Engineer: The target is the mutator protein MutT4 from Streptomyces.

Target sequence: MTHPQRPVGHRPPPHPDDGSVVSSGQASLNGSAAPAPWVAGAVVAHEGRVLLVRRRVAEGQLSWQFPAGKVEPGESFEEAAVRETKEEAGVDVLAVAPLGKRVHPITGRRVSYTACELAGGTAYVADVDEIAEVAWVALSEIPRYIPYGLFEPVQRHLDVVLQP

Starting minibinder: DKILEEIAKELIEEAEKIKDKSKKINPKEEKKLEKIVKRKVKKYQKKPEGKNITLRSVKRALAKMVIKNKKYMKLFRLLYRAILKQLEKEAQ

Backbone model:
Amino acid sequence: MTHPQRPVGHRPPPHPDDGSVVSSGQASLNGSAAPAPWVAGAVVAHEGRVLLVRRRVAEGQLSWQFPAGKVEPGESFEEAAVRETKEEAGVDVLAVAPLGKRVHPITGRRVSYTACELAGGTAYVADVDEIAEVAWVALSEIPRYIPYGLFEPVQRHLDVVLQP
Amino acid sequence: DKILEEIAKELIEEAEKIKDKSKKINPKEEKKLEKIVKRKVKKYQKKPEGKNITLRSVKRALAKMVIKNKKYMKLFRLLYRAILKQLEKEAQ
């Protein structure tokens, strides 16, 4: 292993609108329910590691996740992934390939994953209200952060790009 | 690193030729680009100064070109997919 195990962390206060799967969207008894918005997740690889963020408020057992957030009106999945990564972890990334879509088995949210490459900046807790910690995680360490496993296309991508 | 810049520039030129000859990039053109990536990397690895070139180092060199000049973004995405396909084949 050529990189440190516990790279980046910051000690922020909680709270945000960071692409956590908790959105302000809601069904209303007064009107038709809007369809649930898509969540865009960013799978950011750099120097053999993937970027994860730890949310202050877990959804079920899920606290460590990729940077992610709600896709805004008029925004592509790639644009949302890039924006949310900047908002949550403070880094600029290049969106390079789609990795697929799923209904997240823990949260029930519709998530689109985008492969990204780091383009600039040093990762830190940029959204102090929602994010507790950021980390660059080696392939072998991922199960410690996300013991439930990854979406298969994301796992296959990381198996390829994070090789030592 | 001049050797990495050289191969990255050549790969951009090859991707540009493929894109210019086709209005849409289809699976056949993507496969052709995969073969070009494989051949160029192997060619440079045979040079003494290129022995340590890897698909990953070429990917990084291409990303640096895009950071400097965003006009290469679409060509970079094509090359990135080709590099990933080669990495997948090497992992099998």

Analyst: Every structure and binding outcome discussed here is a computed prediction, not a measurement.

Engineer: The first candidate makes R56→K and A63→F in binder helix 3. R56 hydrogen-bonds to the target's V160 backbone and rests against its Q163; A63 grazes target L94. Is this predicted to improve on the start?

Analyst: No, it is roughly equal, so the start remains the incumbent. K56 bonds to the backbone of target V160 and Q163, and F63 covers target L94, E117 and A119. Losses may offset that: binder V66 leaves L94, and binder R77 loses its salt bridge to target E78.

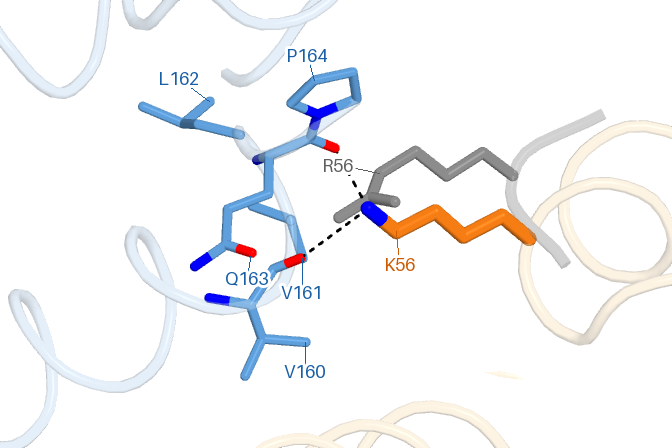
R56→K, with the old side chain gray, the new one orange, and target V160 to P164 blue. The close-ups each come from a single predicted structure, whose polar contacts are dashed; the text counts only contacts that most of the models share.

Engineer: Next come R77→L and E88→L in helix 4. R77 pairs with target E78, bonds to the target's A95 backbone and touches its V96; E88 leans on target V160. Keep or drop?

Analyst: Drop it; predicted binding suffers. No reliable placement emerges. Leucine cannot make arginine's polar contacts, which may matter, but either edit could be responsible.

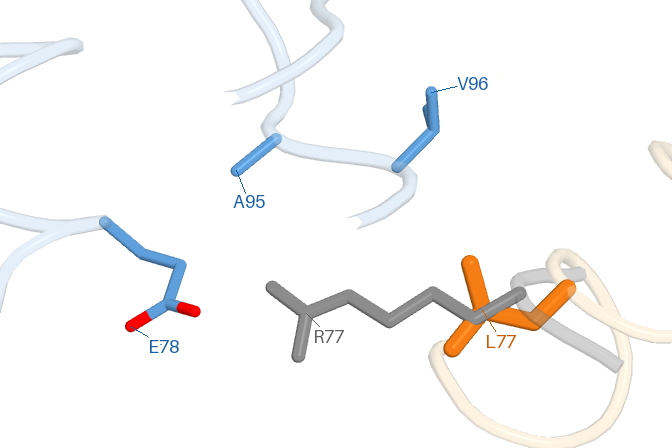
R77→L beside target E78, A95 and V96.

Engineer: Characterise the outcome of R56→M, replacing the arginine that meets target V160 and Q163.

Analyst: Essentially unchanged binding in the model, so the incumbent stays. M56 trades those contacts for one with target V161, and binder R77 again loses its salt bridge. Nonpolar packing may compensate for the missing polar contacts.

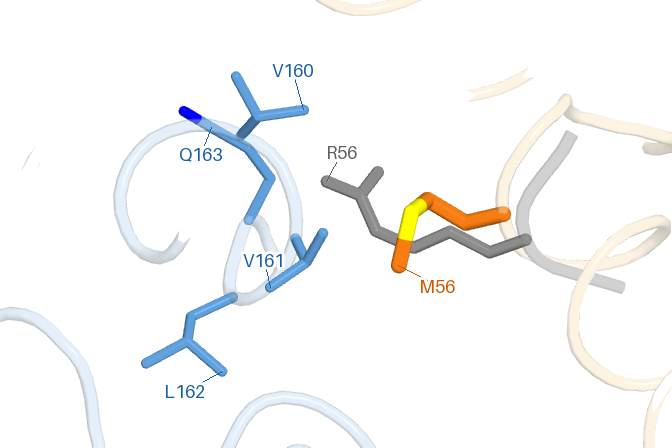
R56→M near target V160 to Q163.

Engineer: Give me a call on R60→K in helix 3 with A91→K in helix 4. R60 forms a salt bridge with target E47, and A91 just brushes target Q163. Keep, cut, or indifferent?

Analyst: Keep; computed binding improves, and both edits carry forward. K60 retains the bridge, while K91 skims target D159. Attraction to that acidic side chain could help, but the contacts change little and neither edit is isolated.

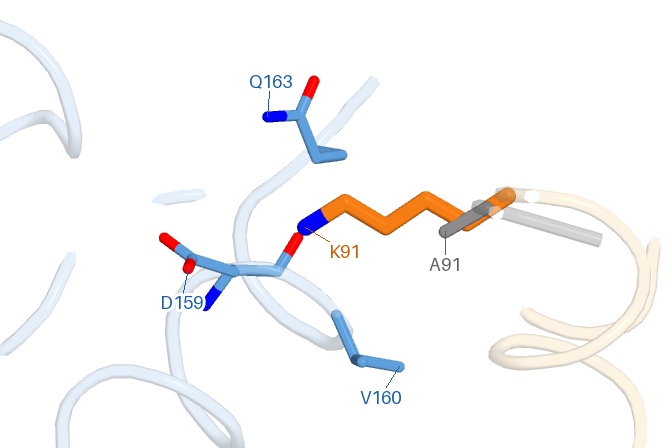
A91→K with target D159, V160 and Q163.

Engineer: In the incumbent, L84 on helix 4 only lightly contacts target H157, V160 and V161. Is L84→V predicted to be an improvement?

Analyst: Yes, an improvement, and it becomes the incumbent. V84 makes faint contact with target V160 and V161. A shorter side chain might let the helix settle better, though no new contact explains the gain.

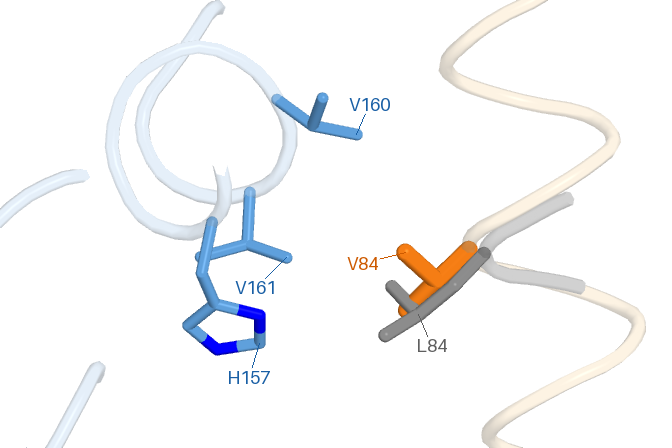
L84→V facing target H157, V160 and V161.

Engineer: Would you keep or drop M73→T with E88→I, both in helix 4? M73 lies against target L94 and A95, and E88 against target V160.

Analyst: Drop it; predicted binding suffers badly. I88 still meets V160, but T73 has no stable hold on the target. Threonine may be too short and polar to cover that strand, although the paired edit prevents firm blame.

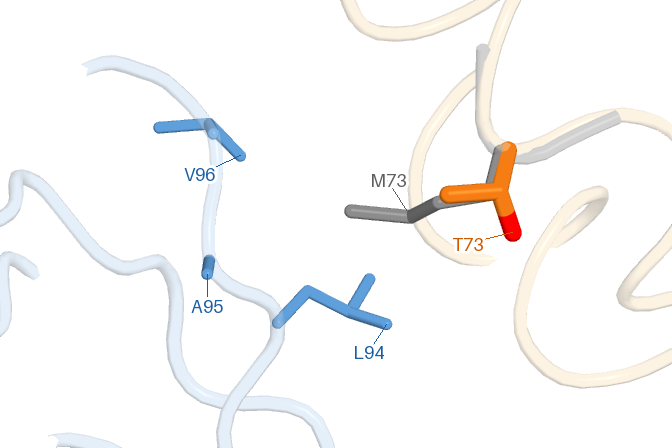
M73→T beside target L94, A95 and V96.

Engineer: Characterise K59→V with I67→K in helix 3. K59 forms a salt bridge with target E117, and I67 sits against target A119.

Analyst: Modelled binding is about unchanged, and neither edit is adopted. V59 touches E117 without pairing charges, and K67 bonds to the A119 backbone. Binder Y80 also loses its bond and packing with E117, so the new backbone bond may be offsetting losses.

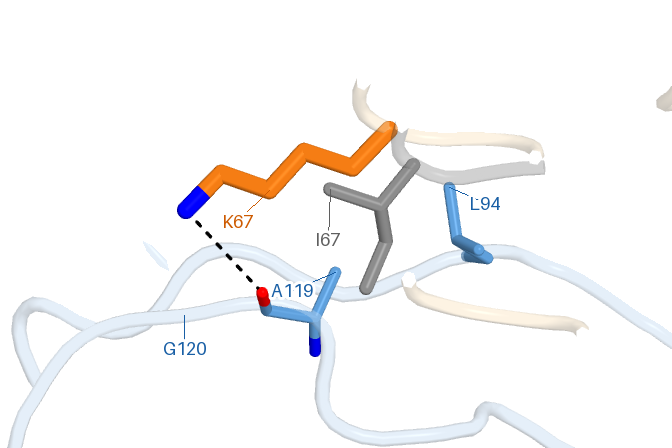
I67→K with target L94, A119 and G120.

Engineer: Your call on V66→L in helix 3, where valine touches target L94: keep, cut, or indifferent?

Analyst: Cut; predicted binding worsens sharply. L66 still touches L94, so the contacts don't explain it. Perhaps the longer side chain fits poorly here.

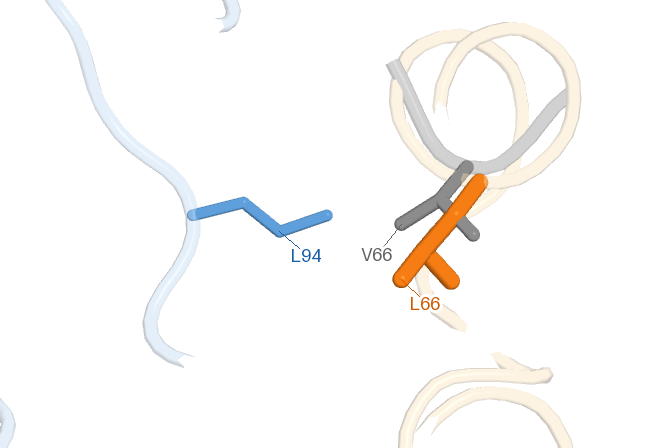
V66→L next to target L94.

Engineer: A63 on helix 3 scarcely reaches target L94. Is A63→L predicted to beat the incumbent?

Analyst: Yes, and it carries forward. L63 presses against target E117. Binder K70 now meets target L94, binder R77 pairs with target E78, and binder K91 meets target D159, while binder V66 and F76 leave L94. Leucine plausibly fills a gap and shifts the fit. Bulk is no guarantee, since the earlier candidate containing F63 comes out level.

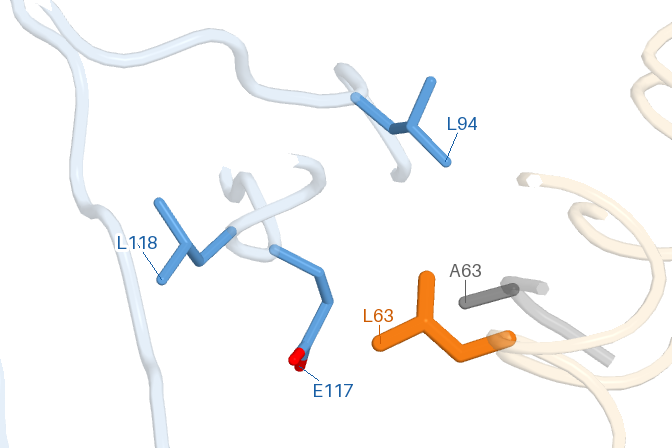
A63→L among target L94, E117 and L118.

Engineer: Keep or drop I67→W in helix 3 with L87→I in helix 4? I67 contacts target A119, and L87 target V160.

Analyst: Drop it; binding is expected to suffer. W67 spreads over target D92, L94 and A119, and I87 keeps V160. Binder L63 and V84 gain packing, while binder K91 loses target D159. The broader contact may come with a poorer fit, but the cause is unclear.

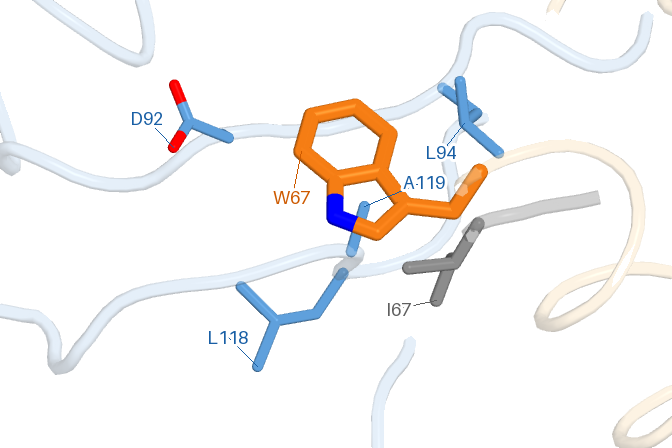
I67→W with target D92, L94, L118 and A119.

Engineer: Characterise Y80→E in helix 4. The tyrosine lies against target V96, E117 and H157, and hydrogen-bonds to E117.

Analyst: Severely impaired binding is predicted, with no dependable bound arrangement. The likely reason is that glutamate removes the ring's packing and puts a negative charge beside the target's acidic E117.

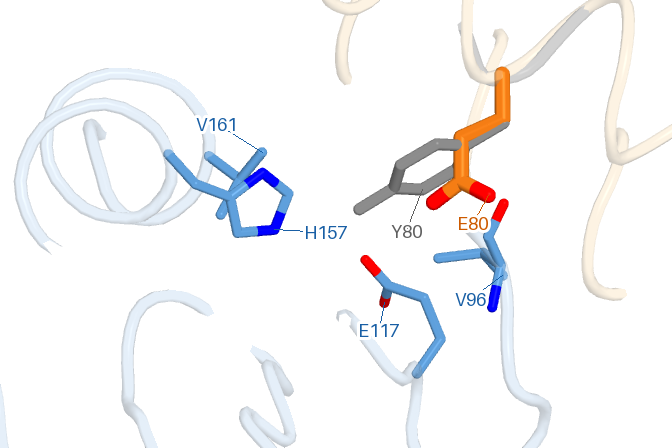
Y80→E laid onto the earlier design's pose, with target V96, E117, H157 and V161.

Engineer: Give me a call on Y80→V with L87→R, replacing that same tyrosine and the leucine resting on target V160.

Analyst: Cut; computed binding worsens greatly, and the binder's position is uncertain. Valine lacks tyrosine's reach and hydroxyl, and arginine brings charge to a nonpolar contact. Either could contribute.

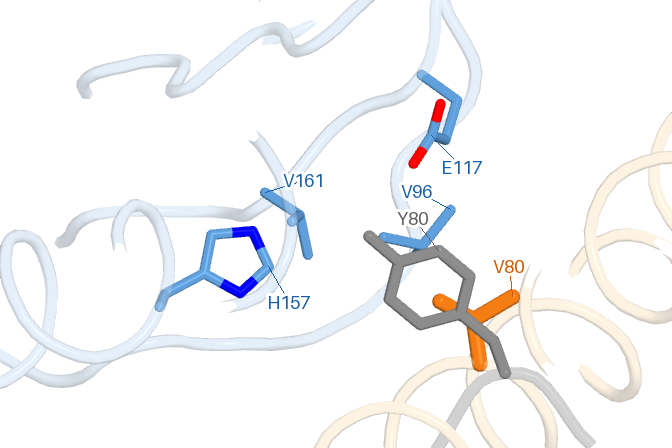
Y80→V facing target V96, E117, H157 and V161.

Engineer: The incumbent's R56 bonds to the backbone of target V160 and Q163, and also lies against Q163. Is R56→N a predicted improvement?

Analyst: No, roughly equal, so the incumbent stands. N56 keeps only the backbone bond to Q163. Together with the lysine and methionine results, this suggests a tolerant position.

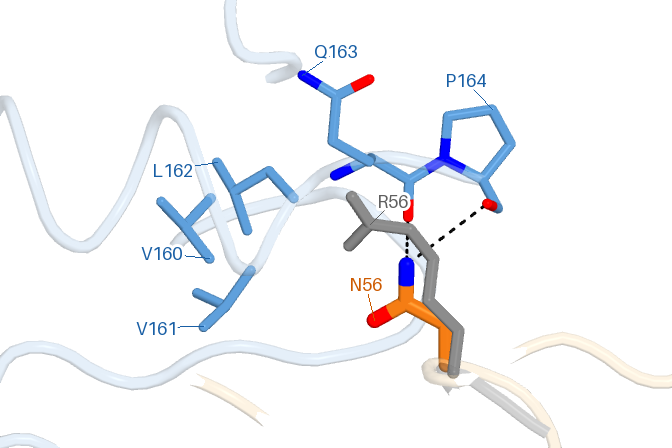
R56→N beside target V160 to P164.

Engineer: Would you keep or drop K70→W with Y80→W in helix 4? K70 touches target L94; Y80 spans target V96, E117 and H157, bonding to E117.

Analyst: Drop it; modelled binding suffers. W70 keeps L94, and W80 preserves tyrosine's contacts while adding target A97 and A115. Those contacts don't account for the decline; either large ring might be awkward to accommodate.

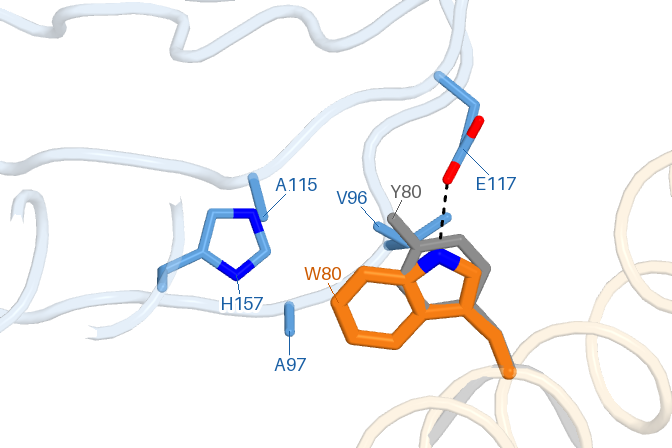
Y80→W, the old binder laid onto the new pose, with target V96, A97, A115, E117 and H157.

Engineer: Characterise Y80→M with V84→A. These replace the tyrosine bonded to target E117 and the valine grazing target V160 and V161.

Analyst: Heavily impaired binding in the prediction, without a trustworthy placement. Methionine cannot reproduce the ring or its hydroxyl, a plausible cause, though shrinking binder V84 may also cost something.

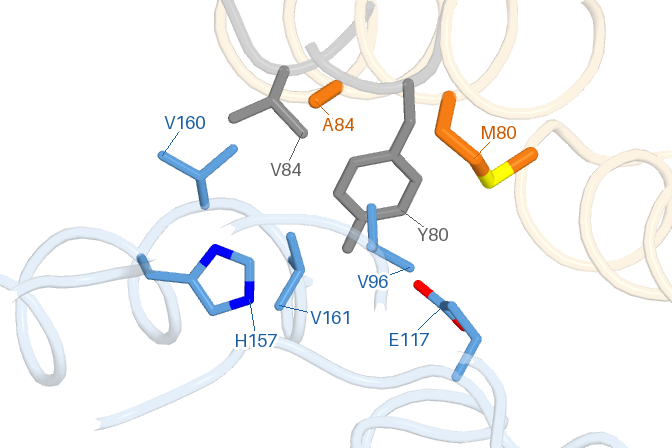
Y80→M and V84→A with target V96, E117, H157, V160 and V161.

Engineer: Keep, cut, or indifferent on R56→N with K59→R in helix 3? R56 bonds to the backbone of target V160 and Q163, and K59 pairs with target E117.

Analyst: Keep; predicted binding improves, and both edits are adopted. N56 makes both backbone bonds and touches target V161. R59 holds the salt bridge and also bonds to the V161 backbone, while binder Y80 gains a bond to target H157. Since R56→N alone is level, K59→R probably drives the gain, perhaps with help from N56. Arginine's broad charged tip can serve several partners at once.

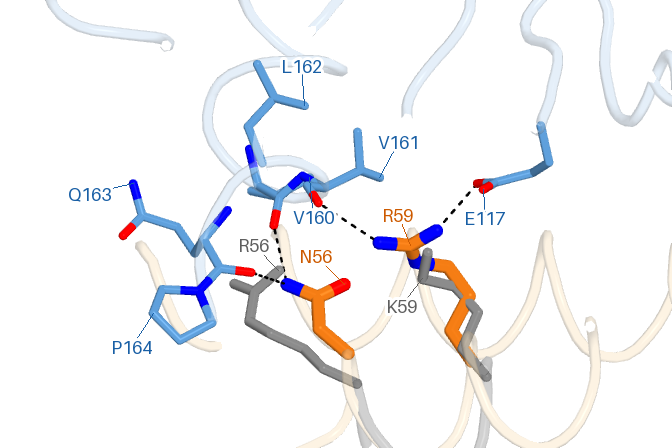
R56→N and K59→R with target E117 and V160 to P164.

Engineer: Which design is best overall?

Analyst: The one carrying R56→N, K59→R, R60→K, A63→L, L84→V and A91→K. It is predicted to bind far better than the start, with a confidently modelled interface.

Its sequence: DKILEEIAKELIEEAEKIKDKSKKINPKEEKKLEKIVKRKVKKYQKKPEGKNITLNSVRKALLKMVIKNKKYMKLFRLLYRAIVKQLEKEKQ

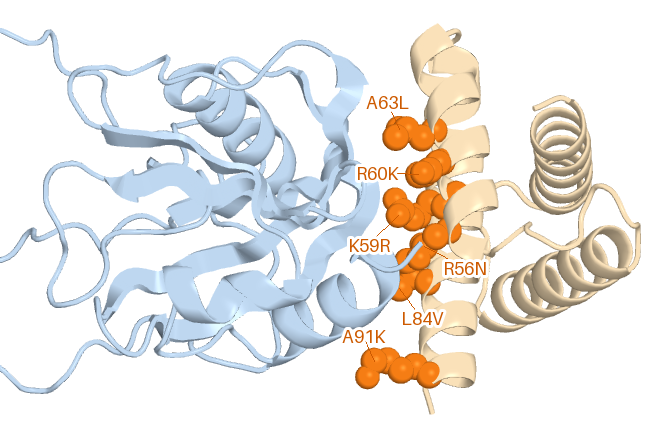
The final complex, with the target pale blue, the binder pale orange, and side chains that differ from the start as orange spheres.

Engineer: What does this target want from a binder?

Analyst: The predictions favor helices 3 and 4 covering the target's strands around L94, V96 and E117, and its helix from R156 to V161. At the centre, they favor tyrosine at binder position 80, bonding to target E117 and H157, and arginine at 59, linking target E117 to the V161 backbone.

Around these, they favor nonpolar packing: binder L63 on target E117, binder I67 on target A119, binder M73 on target L94, binder F76 on target V96, and binder L87 on target V160. Valine is preferred to leucine at binder positions 66 and 84. Positive binder residues R77 and K91 sit by the target's acidic E78 and D159, though their separate contributions are unresolved. Binder position 56 accepts varied side chains.

The predictions argue against replacing binder Y80, especially with glutamate, and against lengthening V66 to leucine. More tentatively, because the edits come in pairs, they disfavor removing binder M73, R77, L87 or E88, or placing tryptophan at 67 or 70. Touching more of the target does not by itself improve predicted binding.